# Substitutions in a minibinder against a Morganella phage tail assembly protein

The target was a phage tail assembly protein from Morganella.

Target sequence: MSIVKFKSPVSLKNGKKITEITITEAMRQAGTLRGLKMWEVATGDVNSMITLLPRVTQPRLSEQEITEMPVECFYQLINEVALFLAPSAPDDETREPAE

Starting binder sequence: SPRAEAAYASARRFIEILRRELRKSRDPRKIARAKTFVYRVYVPNAGGDKRIEELIREALRILA

Co-folded model of the target and the binder:
């Protein structure tokens, strides 16, 4: 799992403000990406992130909370999701010229 | 550091995705969004790591 510390407080629907959120290990499960295109996820497509983030955040974010958060906080989440896109197997990492 | 290693692995995966998608077509909208993502996500998170900086340059070459 990975913790995102927001640069600005994010408001939840229950009136609570949070300054951090967890990206869960569900992000590594293939089923979590169902209905999403890898290109859109890998390049931070807003509509794809609105679908993905509720599946992988704790506390769980709603669509409204995602669309209303400060844009800098949204990019912090997208950045953290990108870190989960590491190569799926070690041999993928070693097949390209690394030297 | 573990975070730098994750960022490096992520950047390598991003390059793979770029190469695969752009072999199919060079849609200007996809290129523009990918460039924006490089500048908004990978550039700020390179943190002086030379390997990640090289991958950023490679991504921008692919997107040129």
């Amino acid at each position: 799992m990975s913790i995102v510390k927001f640069k600005s407080p994010v408001s939840l629907k229950n009136g609570k403000k949070i300054t951090e959120i967890t990206i869960t290990e569900a992000m590594r499960q293939a089923g979590t990406l169902r209905g999403l295109k890898m290109w859109e996820v890998a390049t931070g497509d807003v509509n794809s992130m609105i679908t993905l983030l509720p599946r992988v955040t704790q506390p769980r974010l709603s669509e409204q909370e995602i669309t209303e958060m400060p844009v800098e906080c949204f990019y912090q989440l997208i950045n953290e999701v990108a870190l989960f896109l590491a190569p799926s197997a070690p041999d993928d990492e070693t097949r390209e010229p690394a030297e | 550091s573990p975070r730098a290693e994750a960022a490096y692995a992520s950047a390598r995966r991003f390059i793979e995705i770029l190469r695969r998608e752009l072999r199919k077509s060079r849609d200007p909208r996809k290129i523009a969004r990918a460039k924006t993502f490089v500048y908004r996500v990978y550039v700020p998170n390179a943190g002086g790591d030379k390997r990640i900086e090289e991958l950023i340059r490679e991504a921008l070459r692919i997107l040129a």

Every structure and binding outcome described here came from a computed prediction, and none was measured.

## Trial 1: R3E

R3, near the start of the binder's first helix, formed a salt bridge with target E80. With R3E in place, predicted binding fell. The variant could not be placed reliably on the target, so its contacts were unknown. Reversing the charge probably turned an attraction to E80 into a repulsion. The starting design remained the current lead.

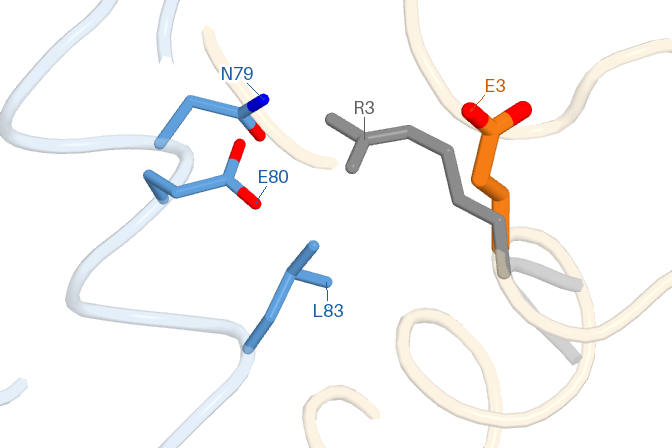
R3E laid onto the earlier design's pose, with the old side chain in gray, the new one in orange and target N79, E80 and L83 in blue. Only one of the repeated predictions is pictured each time, with dashes for its possible hydrogen bonds; some don't hold up in repeat predictions, and the text doesn't count them.

## Trial 2: K30R

K30, in the binder's second helix, lay against target W39. For K30R, the prediction was essentially no change from the current lead. Arginine kept the contact, and binder L22 also came to touch W39. Both lysine and arginine can lay a long, positively charged side chain along an aromatic ring, which may have made them interchangeable here. The substitution was not kept.

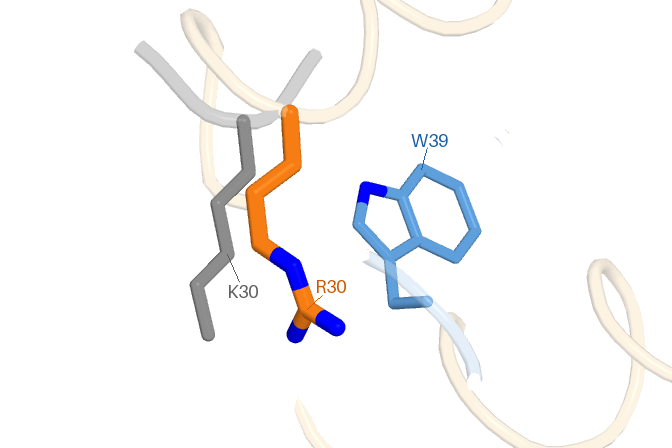
K30R beside target W39.

## Trial 3: F37I

F37, in the binder's second helix, touched target A42, T43, G44, I78 and A82. Against the current lead, the F37I variant won on predicted affinity. Isoleucine itself touched only T43, but binder F14 now reached target A42, and binder T36 reached target Y75. Removing the bulky ring may have let both helices settle more favorably, so a residue with many contacts need not be the best fit. F37I was carried forward.

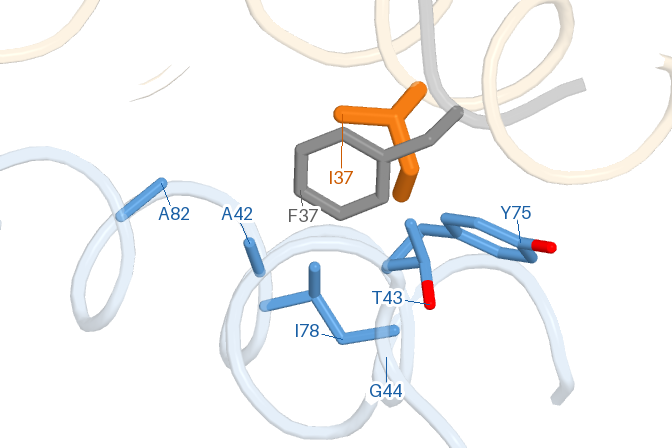
F37I among target A42, T43, G44, Y75, I78 and A82.

## Trial 4: L18I

L18, in the binder's first helix, rested on target W39. Introduced into the binder, L18I improved the predicted affinity. Isoleucine still rested on W39, while binder R33 stopped packing against target D45. The two isomers are similarly hydrophobic, so a difference in fit against the ring was a plausible cause, although the contacts did not establish it. L18I joined F37I in the current lead.

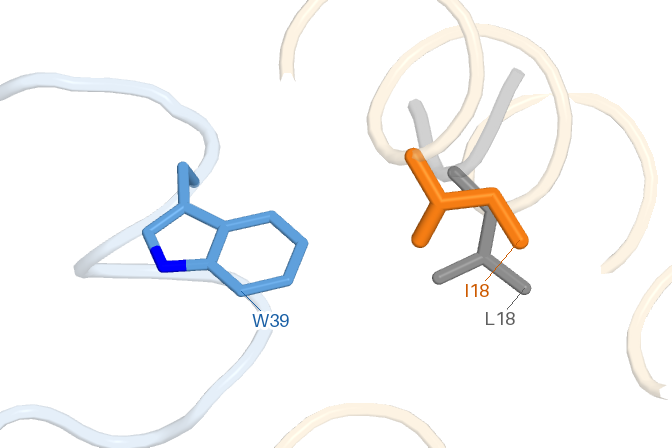
L18I beside target W39.

## Trial 5: I37L

I37, in the binder's second helix, was in contact with target T43. Compared with the current lead, I37L was predicted to bind far worse. Leucine also touched T43, and the packing of binder R33 against target D45 returned. Leucine and phenylalanine both branch one carbon farther from the backbone than isoleucine does, so this site may have had little tolerance for width at that point. I37 was retained.

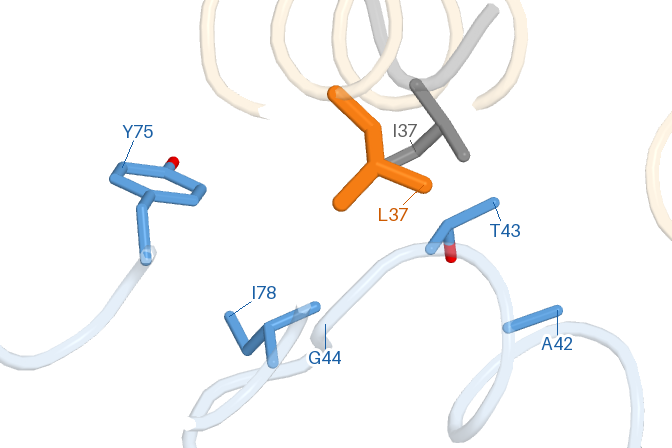
I37L among target A42, T43, G44, Y75 and I78.

## Trial 6: K30W

Binder K30 still lay along target W39. With K30W in place, predicted binding fell sharply, and no dependable bound arrangement emerged. Since arginine had been tolerated, the position seemed to suit a flexible, positively charged chain. A rigid indole gave up that charge and may have crowded W39 instead of stacking with it. The current lead kept K30.

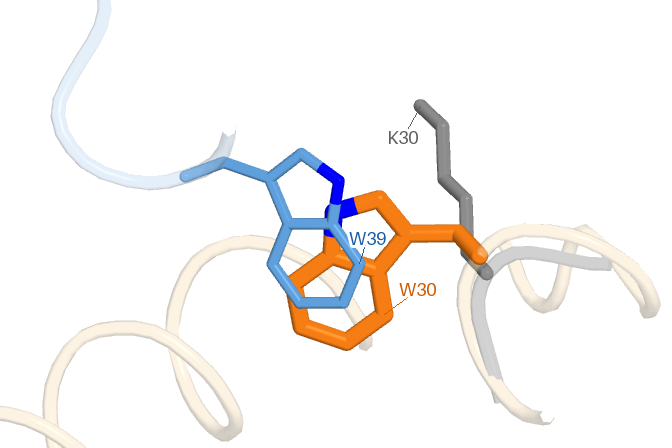
K30W laid onto the earlier design's pose, beside target W39.

## Trial 7: A9I

A9, in the binder's first helix, touched A86 in a target loop. The prediction for A9I was a large regression from the current lead. Isoleucine touched the same residue and found no new partner. It branches at the beta carbon, right beside the backbone, and bulk there may have strained the helix or hindered the loop's approach. The substitution was dropped.

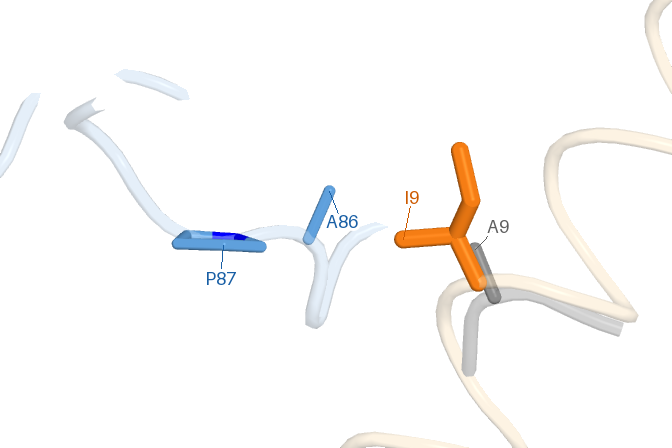
A9I beside target A86 and P87.

## Trial 8: R12K

R12, in the binder's first helix, had no consistent contact with the target at this stage. Against the current lead, the R12K variant lost on predicted affinity. Lysine preserved the positive charge and likewise had no regular partner, so the contacts did not explain the loss. R12 stayed.

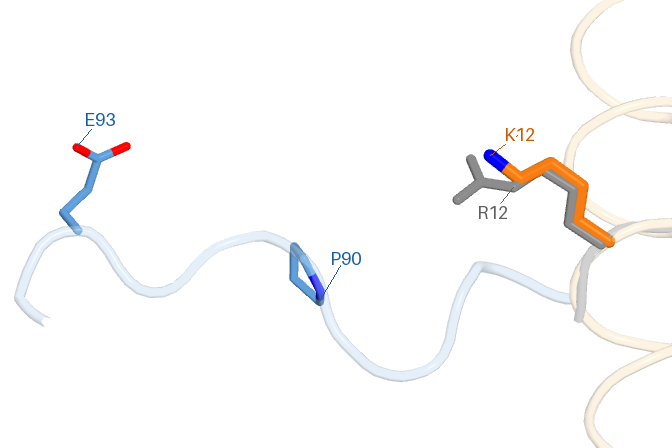
R12K with target P90 and E93.

## Trial 9: I18M

I18, in the binder's first helix, sat against target W39. Introducing I18M left the predicted affinity about the same. Methionine maintained the contact with W39. Because it is unbranched, beta branching was apparently not required here, and its flexible chain may have found a fit that leucine could not. The current lead kept I18.

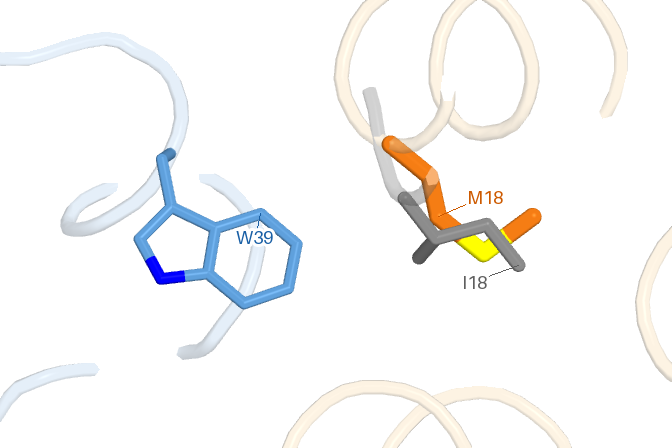
I18M beside target W39.

## Trial 10: A7V

A7, in the binder's first helix, only grazed target L83. Relative to the current lead, A7V came out worse in predicted binding. Valine made fuller contact with L83, yet this did not help. Its extra bulk may have crowded the site, or its weaker preference for a helix may have outweighed the added packing. A7 was retained.

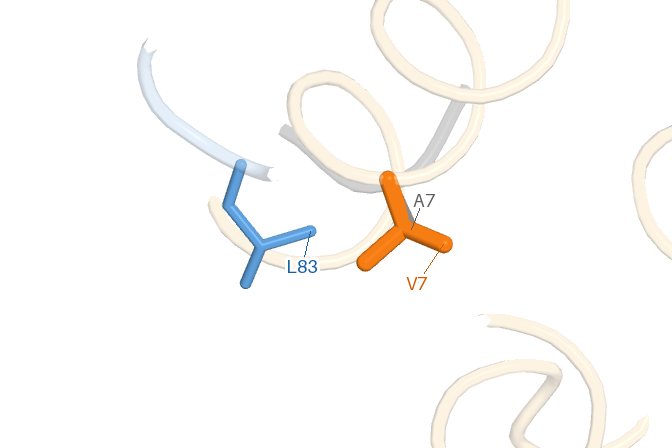
A7V beside target L83.

## Trial 11: R3K

Binder R3 was still paired with target E80 in a salt bridge. With R3K in place, modelled binding weakened. Lysine made no persistent contact with the target despite its positive charge. Together with R3E, this suggested that the pairing depended on arginine's longer reach and its guanidinium group, which can hydrogen-bond to both oxygens of a carboxylate. The current lead kept R3.

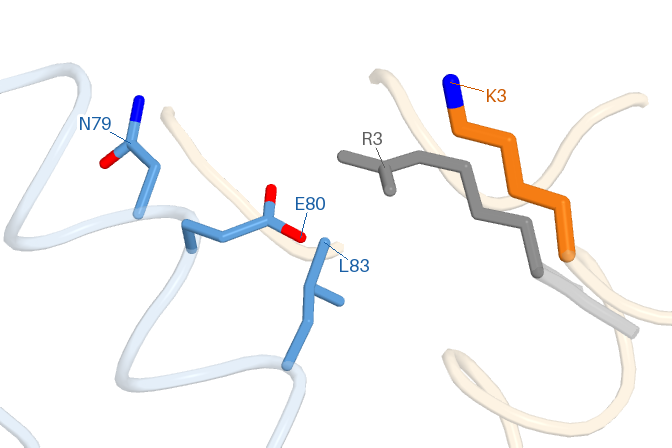
R3K with target N79, E80 and L83.

## Trial 12: E16R

E16, in the binder's first helix, had no regular partner on the target. E16R registered as a steep predicted decline from the current lead. Arginine found no lasting partner either, leaving the cause unclear. One possibility lay within the binder, where E16 sat about a helical turn from R12, R13, R19 and R20. Another arginine there could have replaced stabilizing attractions with repulsion. The substitution was not kept.

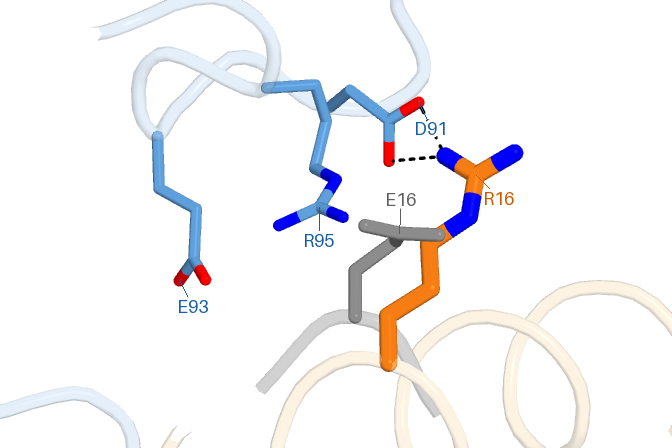
E16R with target D91, E93 and R95.

## Trial 13: A9M

Binder A9 still touched A86 in the target loop. Against the current lead, the A9M variant came out ahead on predicted affinity. Methionine reached both A86 and P87 of the target. Elsewhere, binder V41 gained packing against target A82 and L83, while binder N45 lost its hydrogen bond to target N79.

The contrast with A9I suggested that shape mattered more than added hydrophobicity. Methionine is slim near the backbone and probably extended along the loop without crowding it. A9M was carried forward with L18I and F37I.

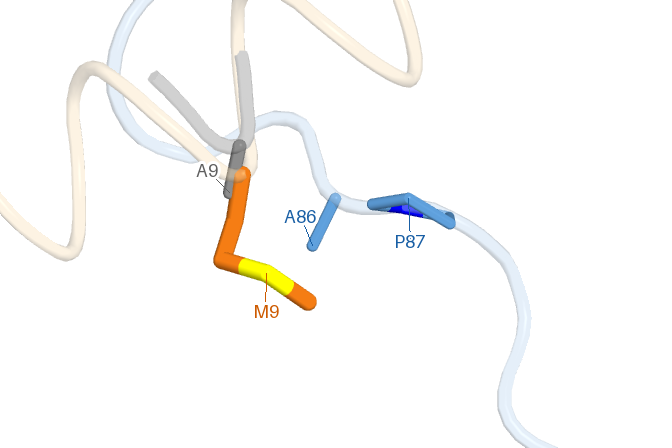
A9M beside target A86 and P87.

## Trial 14: I17K

I17, in the binder's first helix, nestled against target M38, W39 and A42. Introduced into the binder, I17K severely compromised the predicted affinity. The variant's position on the target was too uncertain to assign contacts. Lysine would have brought a charge into a nonpolar patch, where the cost of shedding its surrounding water probably went unrepaid. I17 was retained.

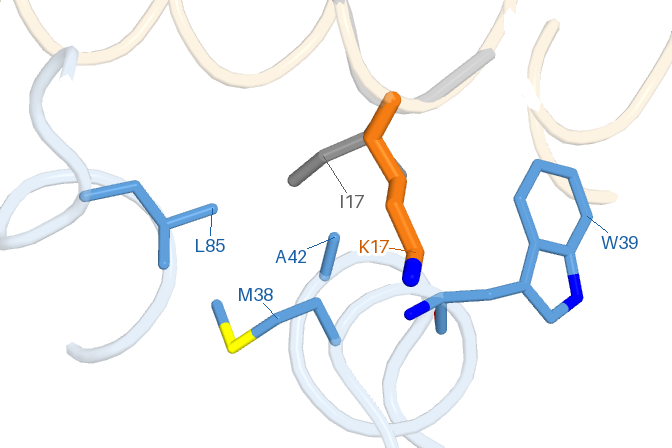
I17K laid onto the earlier design's pose, with target M38, W39, A42 and L85.

## Trial 15: I17L

This substitution exchanged binder I17, in contact with target M38, W39 and A42, for its isomer. Set against the current lead, I17L was predicted to bind worse. Leucine kept only the contact with M38. Binder A34 also lost touch with target W39, although binder R33 gained a salt bridge to target E40. Hydrophobicity alone seemed insufficient, and isoleucine's shape probably allowed it to span the patch. The current lead was unchanged.

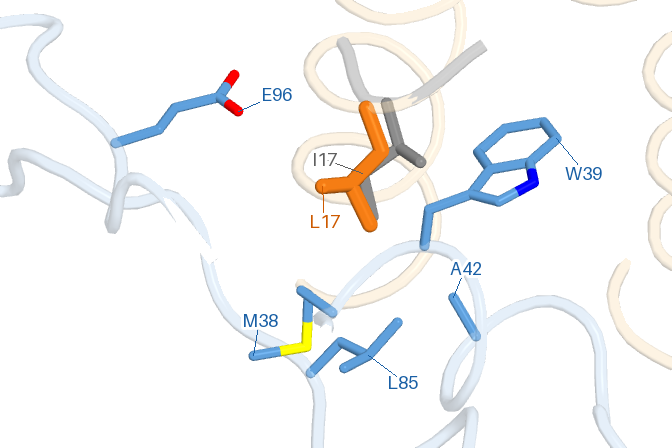
I17L with target M38, W39, A42, L85 and E96.

## Trial 16: A6V

A6, in the binder's first helix, lightly brushed target L83 and L85. With A6V in place, predicted binding dropped steeply. Valine pressed against L83, while farther along the helix binder I17 lost its contact with target A42. Added bulk at one end may have shifted the helix enough to disturb packing several turns away. A6 stayed.

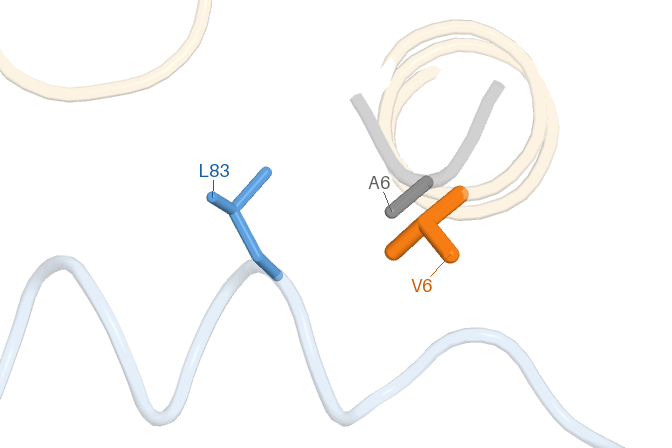
A6V beside target L83.

## Trial 17: D49N

D49 lay in a binder loop and made no sustained contact with the target. For D49N, computed binding was about level with the current lead. Asparagine did not engage the target either, suggesting that the negative charge at this position mattered little. The substitution was not adopted.

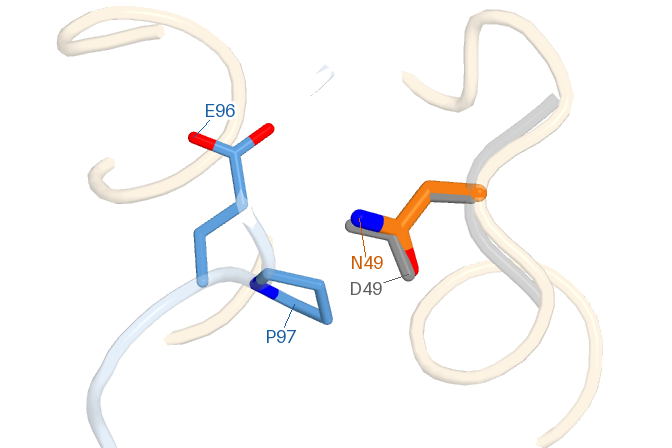
D49N, with the old binder laid onto the new pose, and target E96 and P97.

## The final design

The best design overall came from trial 13 and carried A9M, L18I and F37I. It was predicted to bind far better than the starting design, and its interface was modelled with confidence.

Final binder sequence: SPRAEAAYMSARRFIEIIRRELRKSRDPRKIARAKTIVYRVYVPNAGGDKRIEELIREALRILA

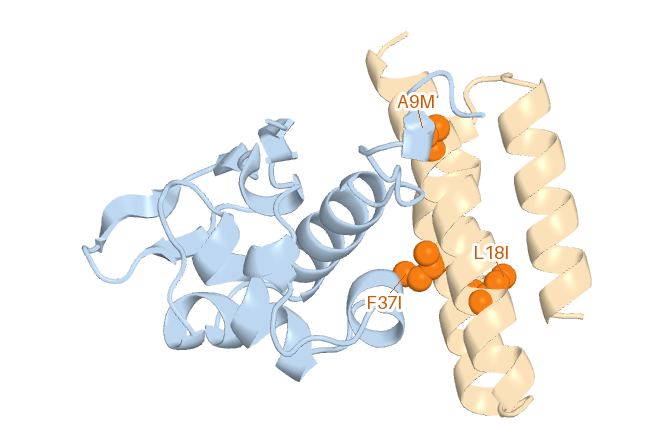
The whole final complex, with the target in pale blue, the binder in pale orange and the side chains changed by A9M, L18I and F37I as orange spheres.

## What this target wanted from a binder

The predictions favored closely fitted nonpolar side chains around target M38, W39, A42 and T43. Isoleucine did best among the residues tried at binder positions 17 and 37, and position 18 took isoleucine or methionine about equally well. Leucine fared worse than isoleucine at all three. Beside target W39, binder position 30 suited lysine or arginine. Binder F14, E21, R33 and A34 completed this patch in the final model, but their preferences were not tested.

Along target E80 to P87, the predictions favored arginine at binder position 3 for the salt bridge to E80, small alanines at positions 6 and 7 beside L83, and a long, unbranched methionine at position 9 against A86 and P87. Binder S10 hydrogen-bonded to the target backbone at A82 and L85, and binder R13 lay along the loop. Binder R40, V41 and N45 covered the target helix from Y75 to L83. These supporting positions were also left unvaried.

The substitutions to avoid, according to the predictions, were lysine at binder position 17, tryptophan at 30, glutamate or lysine at 3, and beta-branched side chains at 6, 7 and 9. Keeping binder R12 and E16 was also favored, even though neither had a consistent target contact when it was tested.